The target is a histidine phosphatase family protein from Cellvibrionales.

Target sequence: MQDLMKQKLRNTYFAMRHGQSEANVAGIIASDPAIGCQQYGLTETGKQQVSTSVQNSSDLGNGVRIMSSDFLRTKETAEIVHSVLKAQNPVQYTKELRERFFGDLNGQSDQHYQDVWNLDQQNADHREYDVESANQVVVRASALIQQLEKQFTNEVFLLVAHGDVLQLLQTWFQNVPASQHRELPHLSTAEIRCLNN

Starting nanobody, numbered sequentially along the chain: QVQLVETGGGLVQAGGSLRLSCAASGNTSGIYIMGWYRQAPGKQRELVAAISTDGYAVYADSVQGRFTISRDNAKNAVYLQMNSLTPEDTAVYFCNARVKRGRDDDLYYQYWGQGTQVTVSS

Backbone model:
Amino acid sequence: MQDLMKQKLRNTYFAMRHGQSEANVAGIIASDPAIGCQQYGLTETGKQQVSTSVQNSSDLGNGVRIMSSDFLRTKETAEIVHSVLKAQNPVQYTKELRERFFGDLNGQSDQHYQDVWNLDQQNADHREYDVESANQVVVRASALIQQLEKQFTNEVFLLVAHGDVLQLLQTWFQNVPASQHRELPHLSTAEIRCLNN
Amino acid sequence: QVQLVETGGGLVQAGGSLRLSCAASGNTSGIYIMGWYRQAPGKQRELVAAISTDGYAVYADSVQGRFTISRDNAKNAVYLQMNSLTPEDTAVYFCNARVKRGRDDDLYYQYWGQGTQVTVSS
Repeated sequence: MQDLMKQKLRNTYFAMRHGQSEANVAGIIASDPAIGCQQYGLTETGKQQVSTSVQNSSDLGNGVRIMSSDFLRTKETAEIVHSVLKAQNPVQYTKELRERFFGDLNGQSDQHYQDVWNLDQQNADHREYDVESANQVVVRASALIQQLEKQFTNEVFLLVAHGDVLQLLQTWFQNVPASQHRELPHLSTAEIRCLNN
Repeated sequence: QVQLVETGGGLVQAGGSLRLSCAASGNTSGIYIMGWYRQAPGKQRELVAAISTDGYAVYADSVQGRFTISRDNAKNAVYLQMNSLTPEDTAVYFCNARVKRGRDDDLYYQYWGQGTQVTVSS
């Protein structure tokens, strides 16, 4: 029944990945909220990416409801969007949009993402390296959508978040297994994409 | 293919300075981040500093305030000014370049120089 409720969504959902961050330039995994909520904000390139992306969007106006992860890089992204669009609604922050937690790999090379993604393809419930499983991420990210569907109708939401959580949320919108998340189109930094057209 | 050549390593007394240089050649059009890594004997290679094409630099905590990375985009060169050196800075220093892999900006190819030895005597 979850698939039928998902297909009858009453609101429009856009995803936005944060702009280039200091962690991206360093080439490290920064998925621990204890660090990511306070450190690794946007680079100047990242701020410009966000401004340009939202200025070029024809689908978002000042009525948008912005939901954001509480990591520093997503907070900074969401606040630029809010300012550029002159949004009437305040940004709302949620832990449900946090980046996937990469456990023991935090602070290590982002080349290790592929090690986790290869295992995801075999088992979306795996927790190797003490990571949050792909299925766990889908559960929390989709719970936010289900909550918004109960509270709102005919609204436009912008979900400001991270690469893995948005990749995995796309599997829920498209009704495919979380193990297939790397088969879906990747979101670039600052990219805006409609999730439910 | 990208080739990277480091210069400027050597022996220096504690408290001294060195300037490392790295020039990239070959197919350099896709390089978007350049940086320096180091590897001490018995340790894993670690980031020292990285710099984007627009000049935004990041540093390891252990070198913050002492080292400065800079970049000359026209020459495809990156530099590391190393001040207030200590024996713990002794390592082989490697130049690094990242080239975007197609349309996926979370995936990239890395290219490495052969390394240049920096030795800081106590």

All structures here are computed, and each reported effect reflects how a prediction rates the interface, with nothing measured.

The first mutant combines Y56R, D104Y and Y108L, and comes out far behind the starting design in the prediction. In that design, the binder's Tyr56 in CDR2 hydrogen-bonds to target Glu22, while in CDR3 Asp104 forms a salt bridge with target Arg182 and Tyr108 hydrogen-bonds to target Asp110 and Gln111. The mutant has no reliable placement, so the damage cannot be traced to one change.

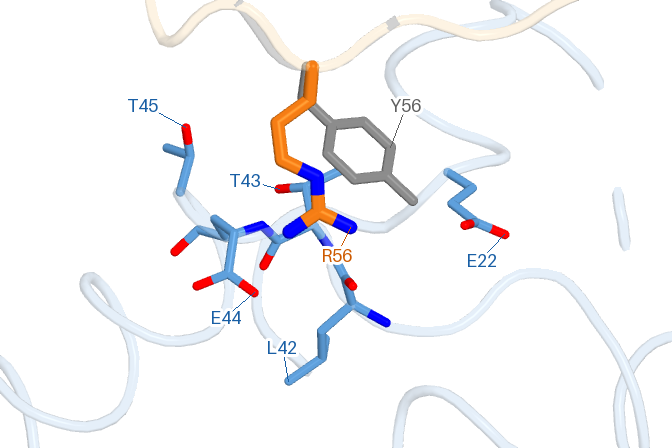
Y56R is overlaid on the earlier pose near target Glu22 and Thr43, with the old side chain gray, the new one orange and target residues blue. Dashes in these pictures mark polar contacts in a single prediction; the description keeps to bonds found in a majority of the models.

Making S52R, R98S and D106R together is predicted to be very harmful, and the binding mode becomes uncertain. Binder Ser52 only grazes the target, but Arg98 in CDR3 hydrogen-bonds to the backbone of target Asn24, Val25 and Ala26, which serine is probably too short to reach. Binder Asp106 pairs with target Arg17, so arginine there could turn attraction into repulsion.

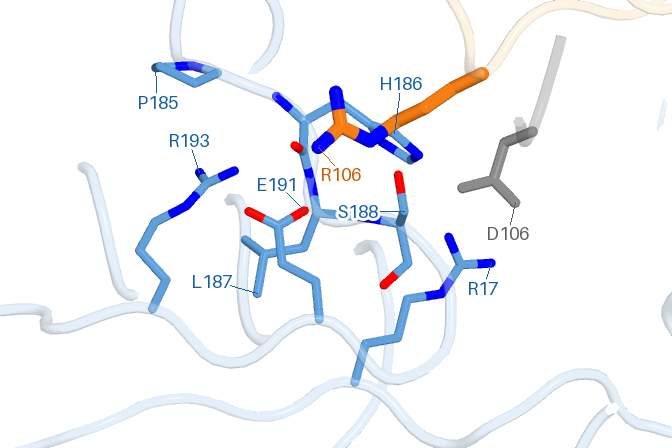
D106R is overlaid on the earlier pose near target Arg17 and His186.

With I33F, R98S and D106Y, the prediction falls far behind and finds no dependable pose. The binder again gives up the Arg98 and Asp106 side chains, while in CDR1 a bulkier ring replaces Ile33, which rests against target Val25.

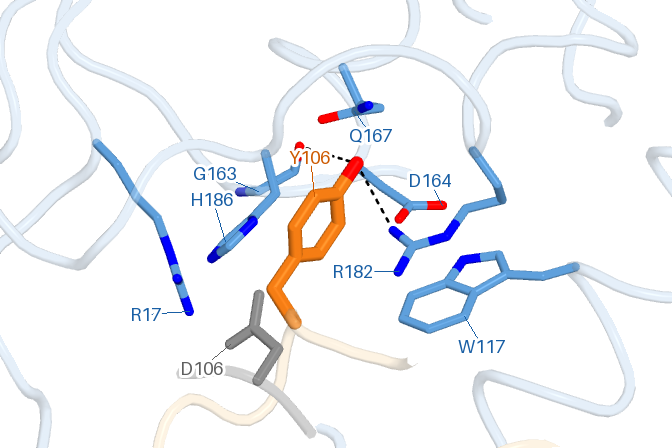
D106Y is shown with target Arg17, Trp117 and His186.

S52G, R98K and L107N together are also predicted to do great harm, leaving the complex ill-defined. Lysine keeps the charge of binder Arg98 but lacks its branched array of hydrogen-bond donors, and asparagine puts a polar group where binder Leu107 meets target Trp117. Either could matter.

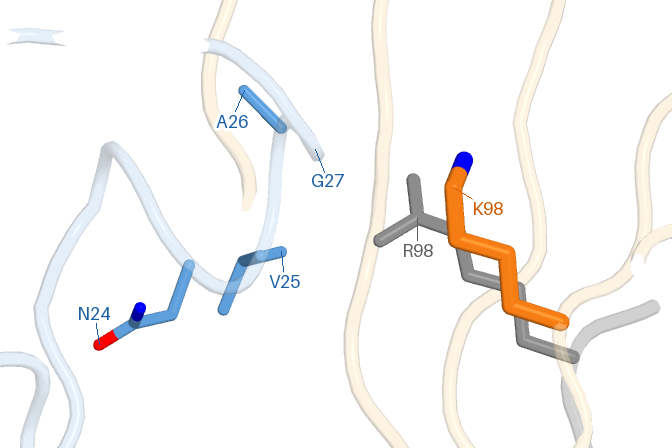
R98K is shown beside target Asn24 through Gly27.

The CDR3 pair D105P and Q110L comes out ahead in the prediction. Binder Asp105 lay against target Ser188 and hydrogen-bonded to Thr189; proline gives up those bonds and sits against target His186 and Ser188, while binder Asp106 gains contact with target Trp117. Binder Leu110, like the glutamine before it, only brushes target Gln111. Proline may steady the loop, though the two effects cannot be separated. Both changes carry forward in the best design so far.

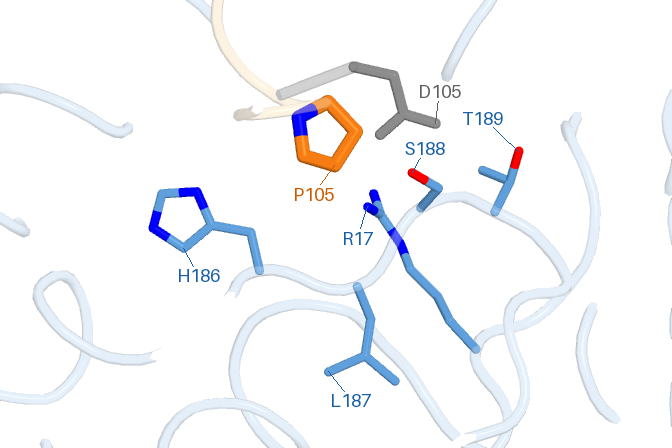
D105P is shown with target His186, Ser188 and Thr189.

Adding I33L, D106V and Y108D puts the prediction far behind, without a trustworthy pose. Valine cannot keep the salt bridge from binder Asp106 to target Arg17, and aspartate at binder position 108 would bring a like charge toward target Asp110.

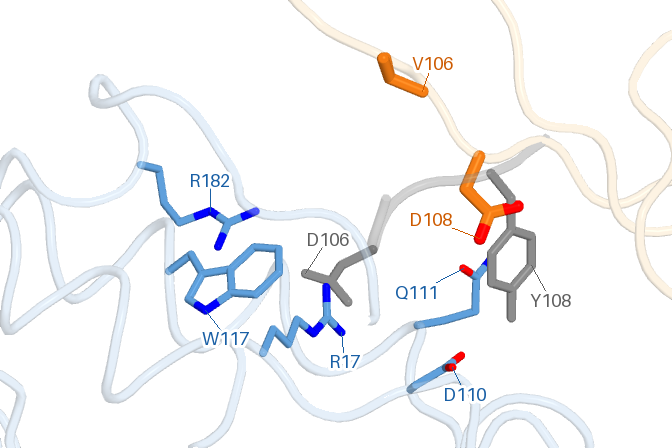
Y108D and D106V are overlaid on the earlier pose with target Arg17, Asp110 and Gln111.

I33V with D106Y is predicted to be severely harmful, and again the binder finds no settled position. Trimming binder Ile33 by one methyl group is mild, so suspicion falls on the lost pairing of binder Asp106 with target Arg17, although that change is not isolated.

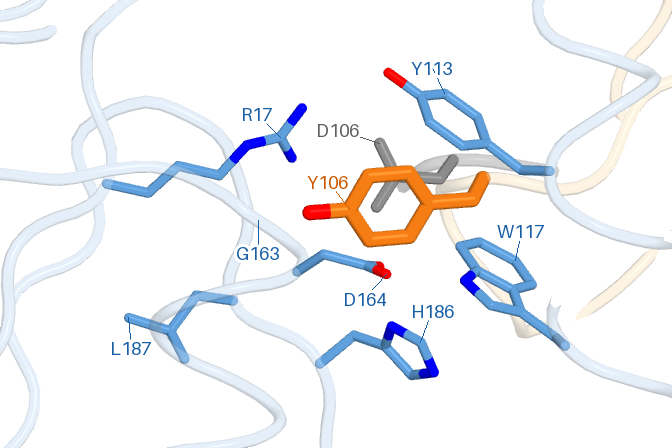
D106Y is shown among target Arg17, Tyr113, Trp117 and His186.

On its own, I33Y comes out behind in the prediction. The binder's tyrosine keeps the isoleucine's contact with target Val25, extends it to Asn24 and adds a hydrogen bond to target Gln20. These added contacts do not explain the setback.

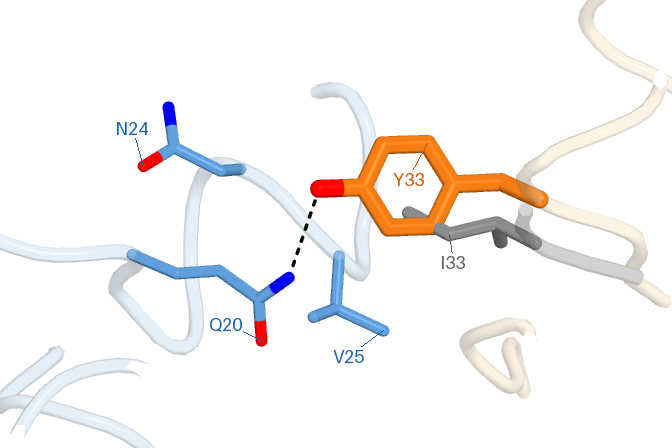
I33Y is shown with target Gln20, Asn24 and Val25.

The single change D104H is predicted to be very harmful. Binder His104 still hydrogen-bonds to target Arg182 and His186, but the salt bridge is gone, and binder Asp54 and Asp106 lose their packing against target Thr45 and Trp117, respectively. A largely neutral histidine appears to be a poor substitute for a negative charge beside arginine.

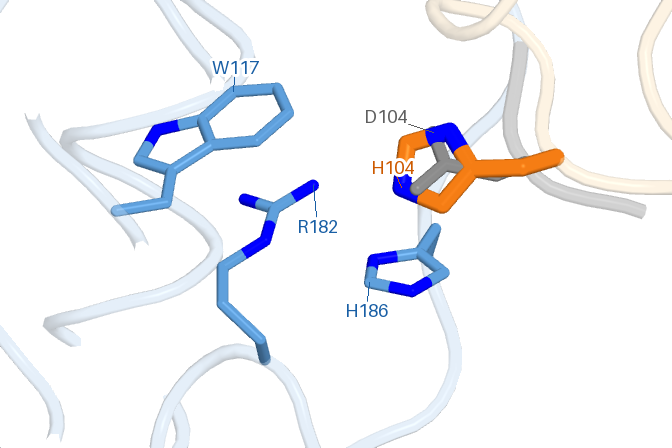
D104H is shown with target Trp117, Arg182 and His186.

Remodelling CDR2 with S52L, D54W and Y56T leaves the mutant far behind in the prediction, with its placement unresolved. Binder Asp54 had hydrogen-bonded to target Thr45, and Tyr56 to target Glu22. Leucine and tryptophan may crowd this patch, but the three changes cannot be told apart.

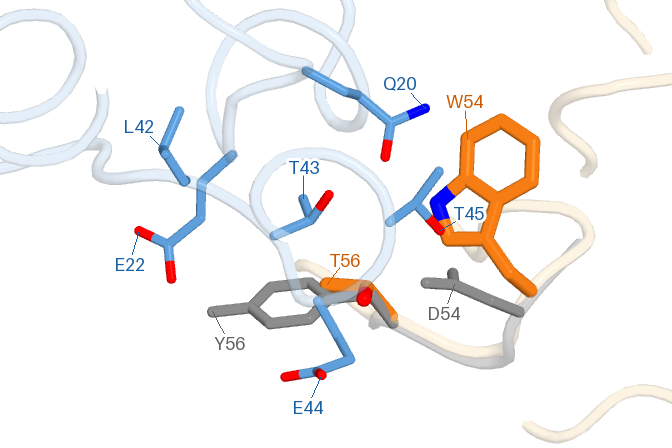
Y56T and D54W are overlaid on the earlier pose near target Glu22, Thr43 and Thr45.

Y56S alone comes out far ahead in the prediction. Binder Tyr56 lay against target Glu22 and Thr43 and hydrogen-bonded to the glutamate. Serine keeps the Thr43 contact and hydrogen-bonds to both the backbone and side chain of target Thr45, while binder Asp54 gives up its own bond to that threonine. A short side chain probably places its hydroxyl where the long tyrosine could not. Ser56 joins the best design so far.

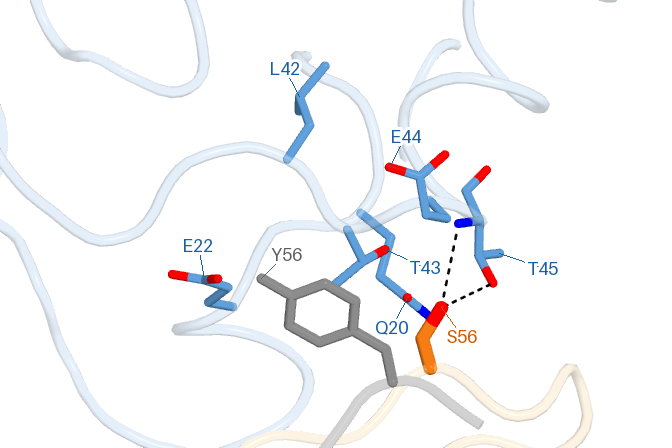
Y56S is shown with target Glu22, Thr43 and Thr45.

The combination of Y32E, I33Y and D104H is predicted to be harmful. Binder position 32 in CDR1 has no lasting target contact either way, and Tyr33 settles against target Asn24 and Val25, which isoleucine only skims in this background. Binder His104 keeps target His186 but loses Arg182, a likely cost. Binder Tyr108 also trades its packing and its bond to target Asp110 for a backbone hydrogen bond to target Gln111, against which binder Leu110 now rests.

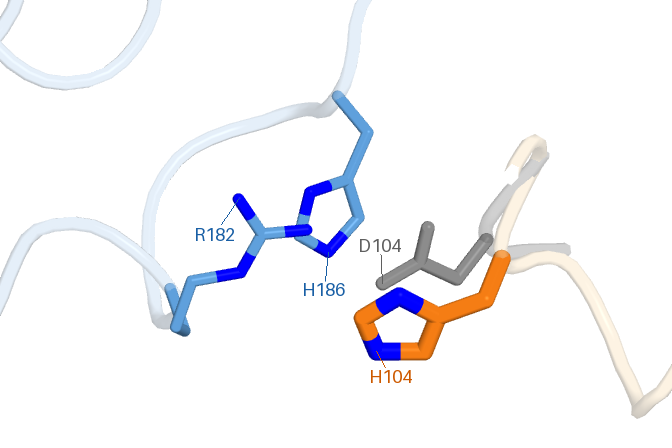
D104H is shown with target Arg182 and His186.

Y108H by itself falls far behind in the prediction. The binder's histidine hydrogen-bonds to target Asp110 and Gln111 but loses the tyrosine's packing against both. Binder Leu110 gains contact with target Gln111, and binder Arg98 forms a salt bridge with target Asp110 while releasing the backbone of Asn24 and Val25. That diversion of the arginine may be the real cost.

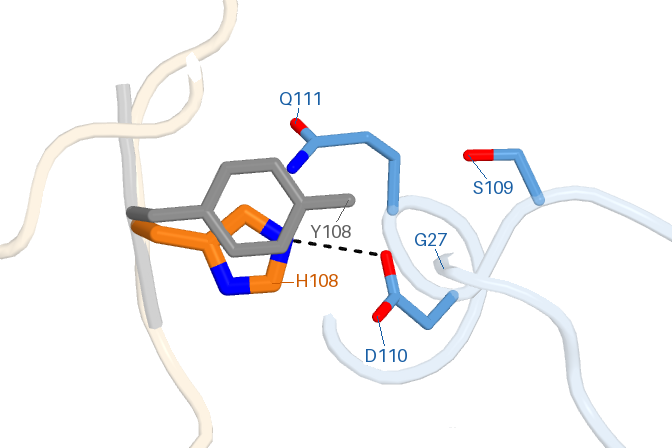
Y108H is shown with target Ser109, Asp110 and Gln111.

Bringing I33Y, D104H and Y108H together is predicted to be very harmful, and no credible pose emerges. Each has already been unfavorable alone, and the mutant gives up both the salt bridge to target Arg182 and the tyrosine ring against target Asp110 and Gln111.

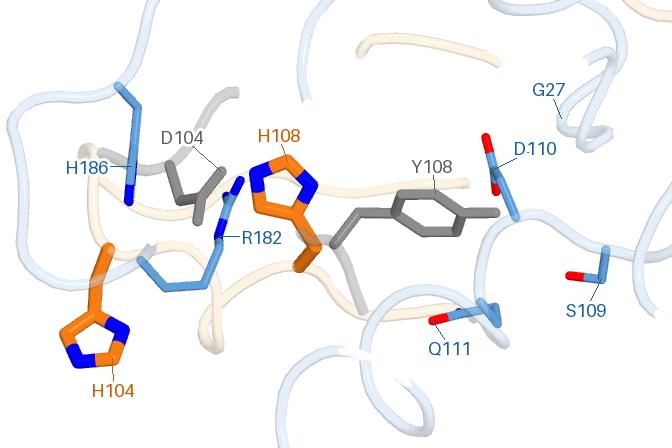
Y108H and D104H are overlaid on the earlier pose with target Asp110, Gln111, Arg182 and His186.

The mutant with S56F and L110Y comes out far behind in the prediction. Binder Phe56 lies against target Glu22 and Thr43 but cannot make serine's hydrogen bonds to Thr45, which fits a preference for a small polar residue. Binder Tyr110 hydrogen-bonds to target Asp110 and packs against Gln111, contacts that binder Tyr108 loses. New hydrogen bonds from binder Tyr32 to target Gln20 and from binder Asp54 to target Thr45 apparently do not compensate.

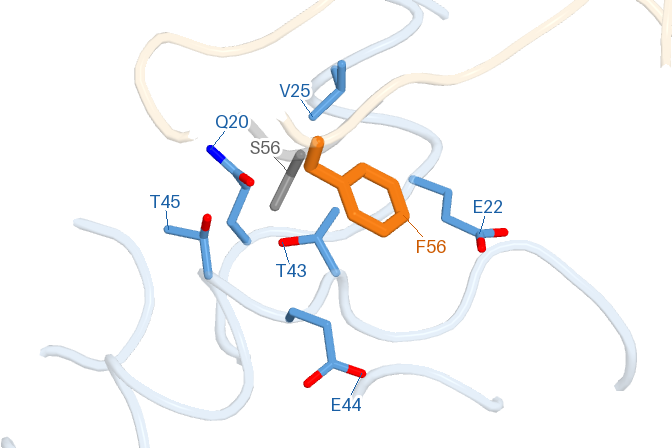
S56F is shown with target Glu22, Thr43 and Thr45.

D104H alone, now in the Ser56 background, is again predicted to do great harm. Binder His104 hydrogen-bonds to target Arg182 and His186 and even gains contact with Trp117. No contacts are lost elsewhere, which strengthens the inference that the aspartate's charge is what counts.

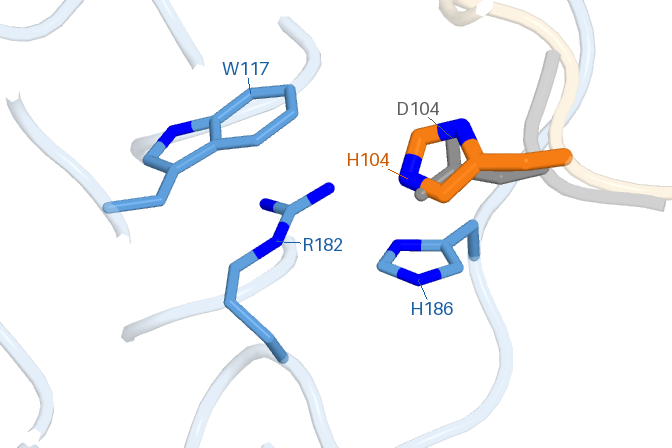
D104H is shown beside target Trp117, Arg182 and His186.

Pairing D104H with Y109D also ends far behind in the prediction. Binder His104 makes the same contacts as it does alone, and neither tyrosine nor aspartate at binder position 109 in CDR3 engages the target consistently. The missing salt bridge could account for the result.

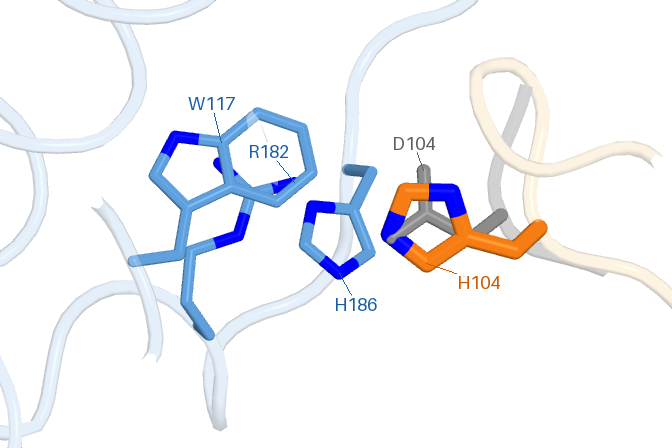
D104H is shown with the target's Trp117, Arg182 and His186.

Y32E, I33Y and Y108H together are predicted to be helpful, and all three are kept. Binder Glu32 makes no stable target contact, while Tyr33 lies against target Asn24 and Val25. Binder His108 trades the tyrosine's contacts for a backbone hydrogen bond to target Gln111, which binder Leu110 now packs against. Binder Asp104 loses its hydrogen bond to target His186 but keeps its salt bridge. Unlike with Y108H alone, binder Arg98 holds on to the backbone of target Asn24 and Val25. The CDR1 pair seems to make His108 tolerable, and it also softened the D104H penalty earlier, though the contacts do not show how Glu32 might contribute.

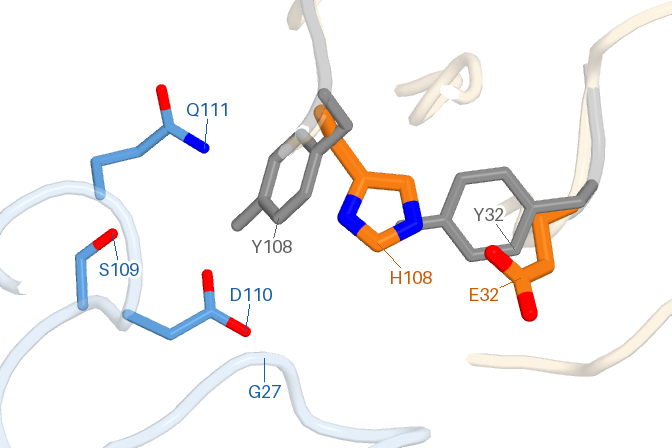
Y108H and Y32E are shown with target Gly27, Ser109, Asp110 and Gln111.

This mutant is the best design overall. It carries Y32E, I33Y, Y56S, D105P, Y108H and Q110L, has a confidently modelled interface, and comes out far ahead of the start in the prediction.

Final sequence: QVQLVETGGGLVQAGGSLRLSCAASGNTSGIEYMGWYRQAPGKQRELVAAISTDGSAVYADSVQGRFTISRDNAKNAVYLQMNSLTPEDTAVYFCNARVKRGRDPDLHYLYWGQGTQVTVSS

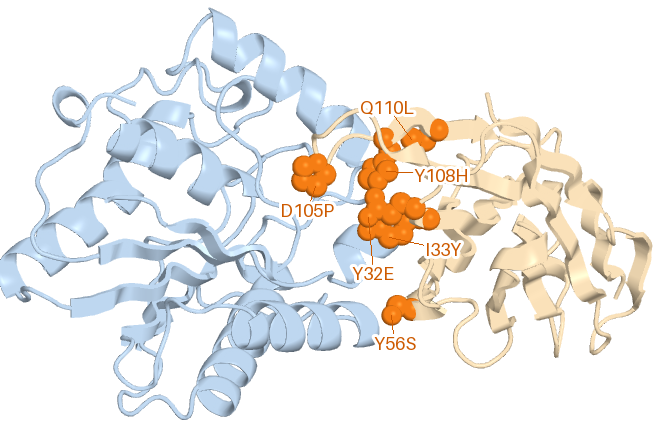
The whole final complex is shown with the target pale blue, the binder pale orange and the side chains that differ from the start as orange spheres.

For this target, the predictions favor an acidic CDR3 facing its arginines. The clearest case is binder Asp104 against target Arg182, where histidine is unfavorable every time. Binder Asp106 against target Arg17 and binder Arg98 on the backbone of target Asn24 and Val25 also look worth preserving, although both were only replaced alongside other changes. In CDR2, the predictions favor a small serine at position 56 that bonds to target Thr45, in preference to an aromatic ring.

Nonpolar side chains supply much of the remaining modelled contact: binder Leu47, Ala50 and Val58 around target Val25 and Ala26, Pro105 against target His186 and Ser188, Leu107 against target Gln114 and Trp117, and Leu110 against target Gln111. Binder Tyr33 and His108 are favored only in combination with each other and Glu32. The predictions argue against introducing either alone, and against trading the salt bridge to target Arg182 for neutral hydrogen bonds or extra packing.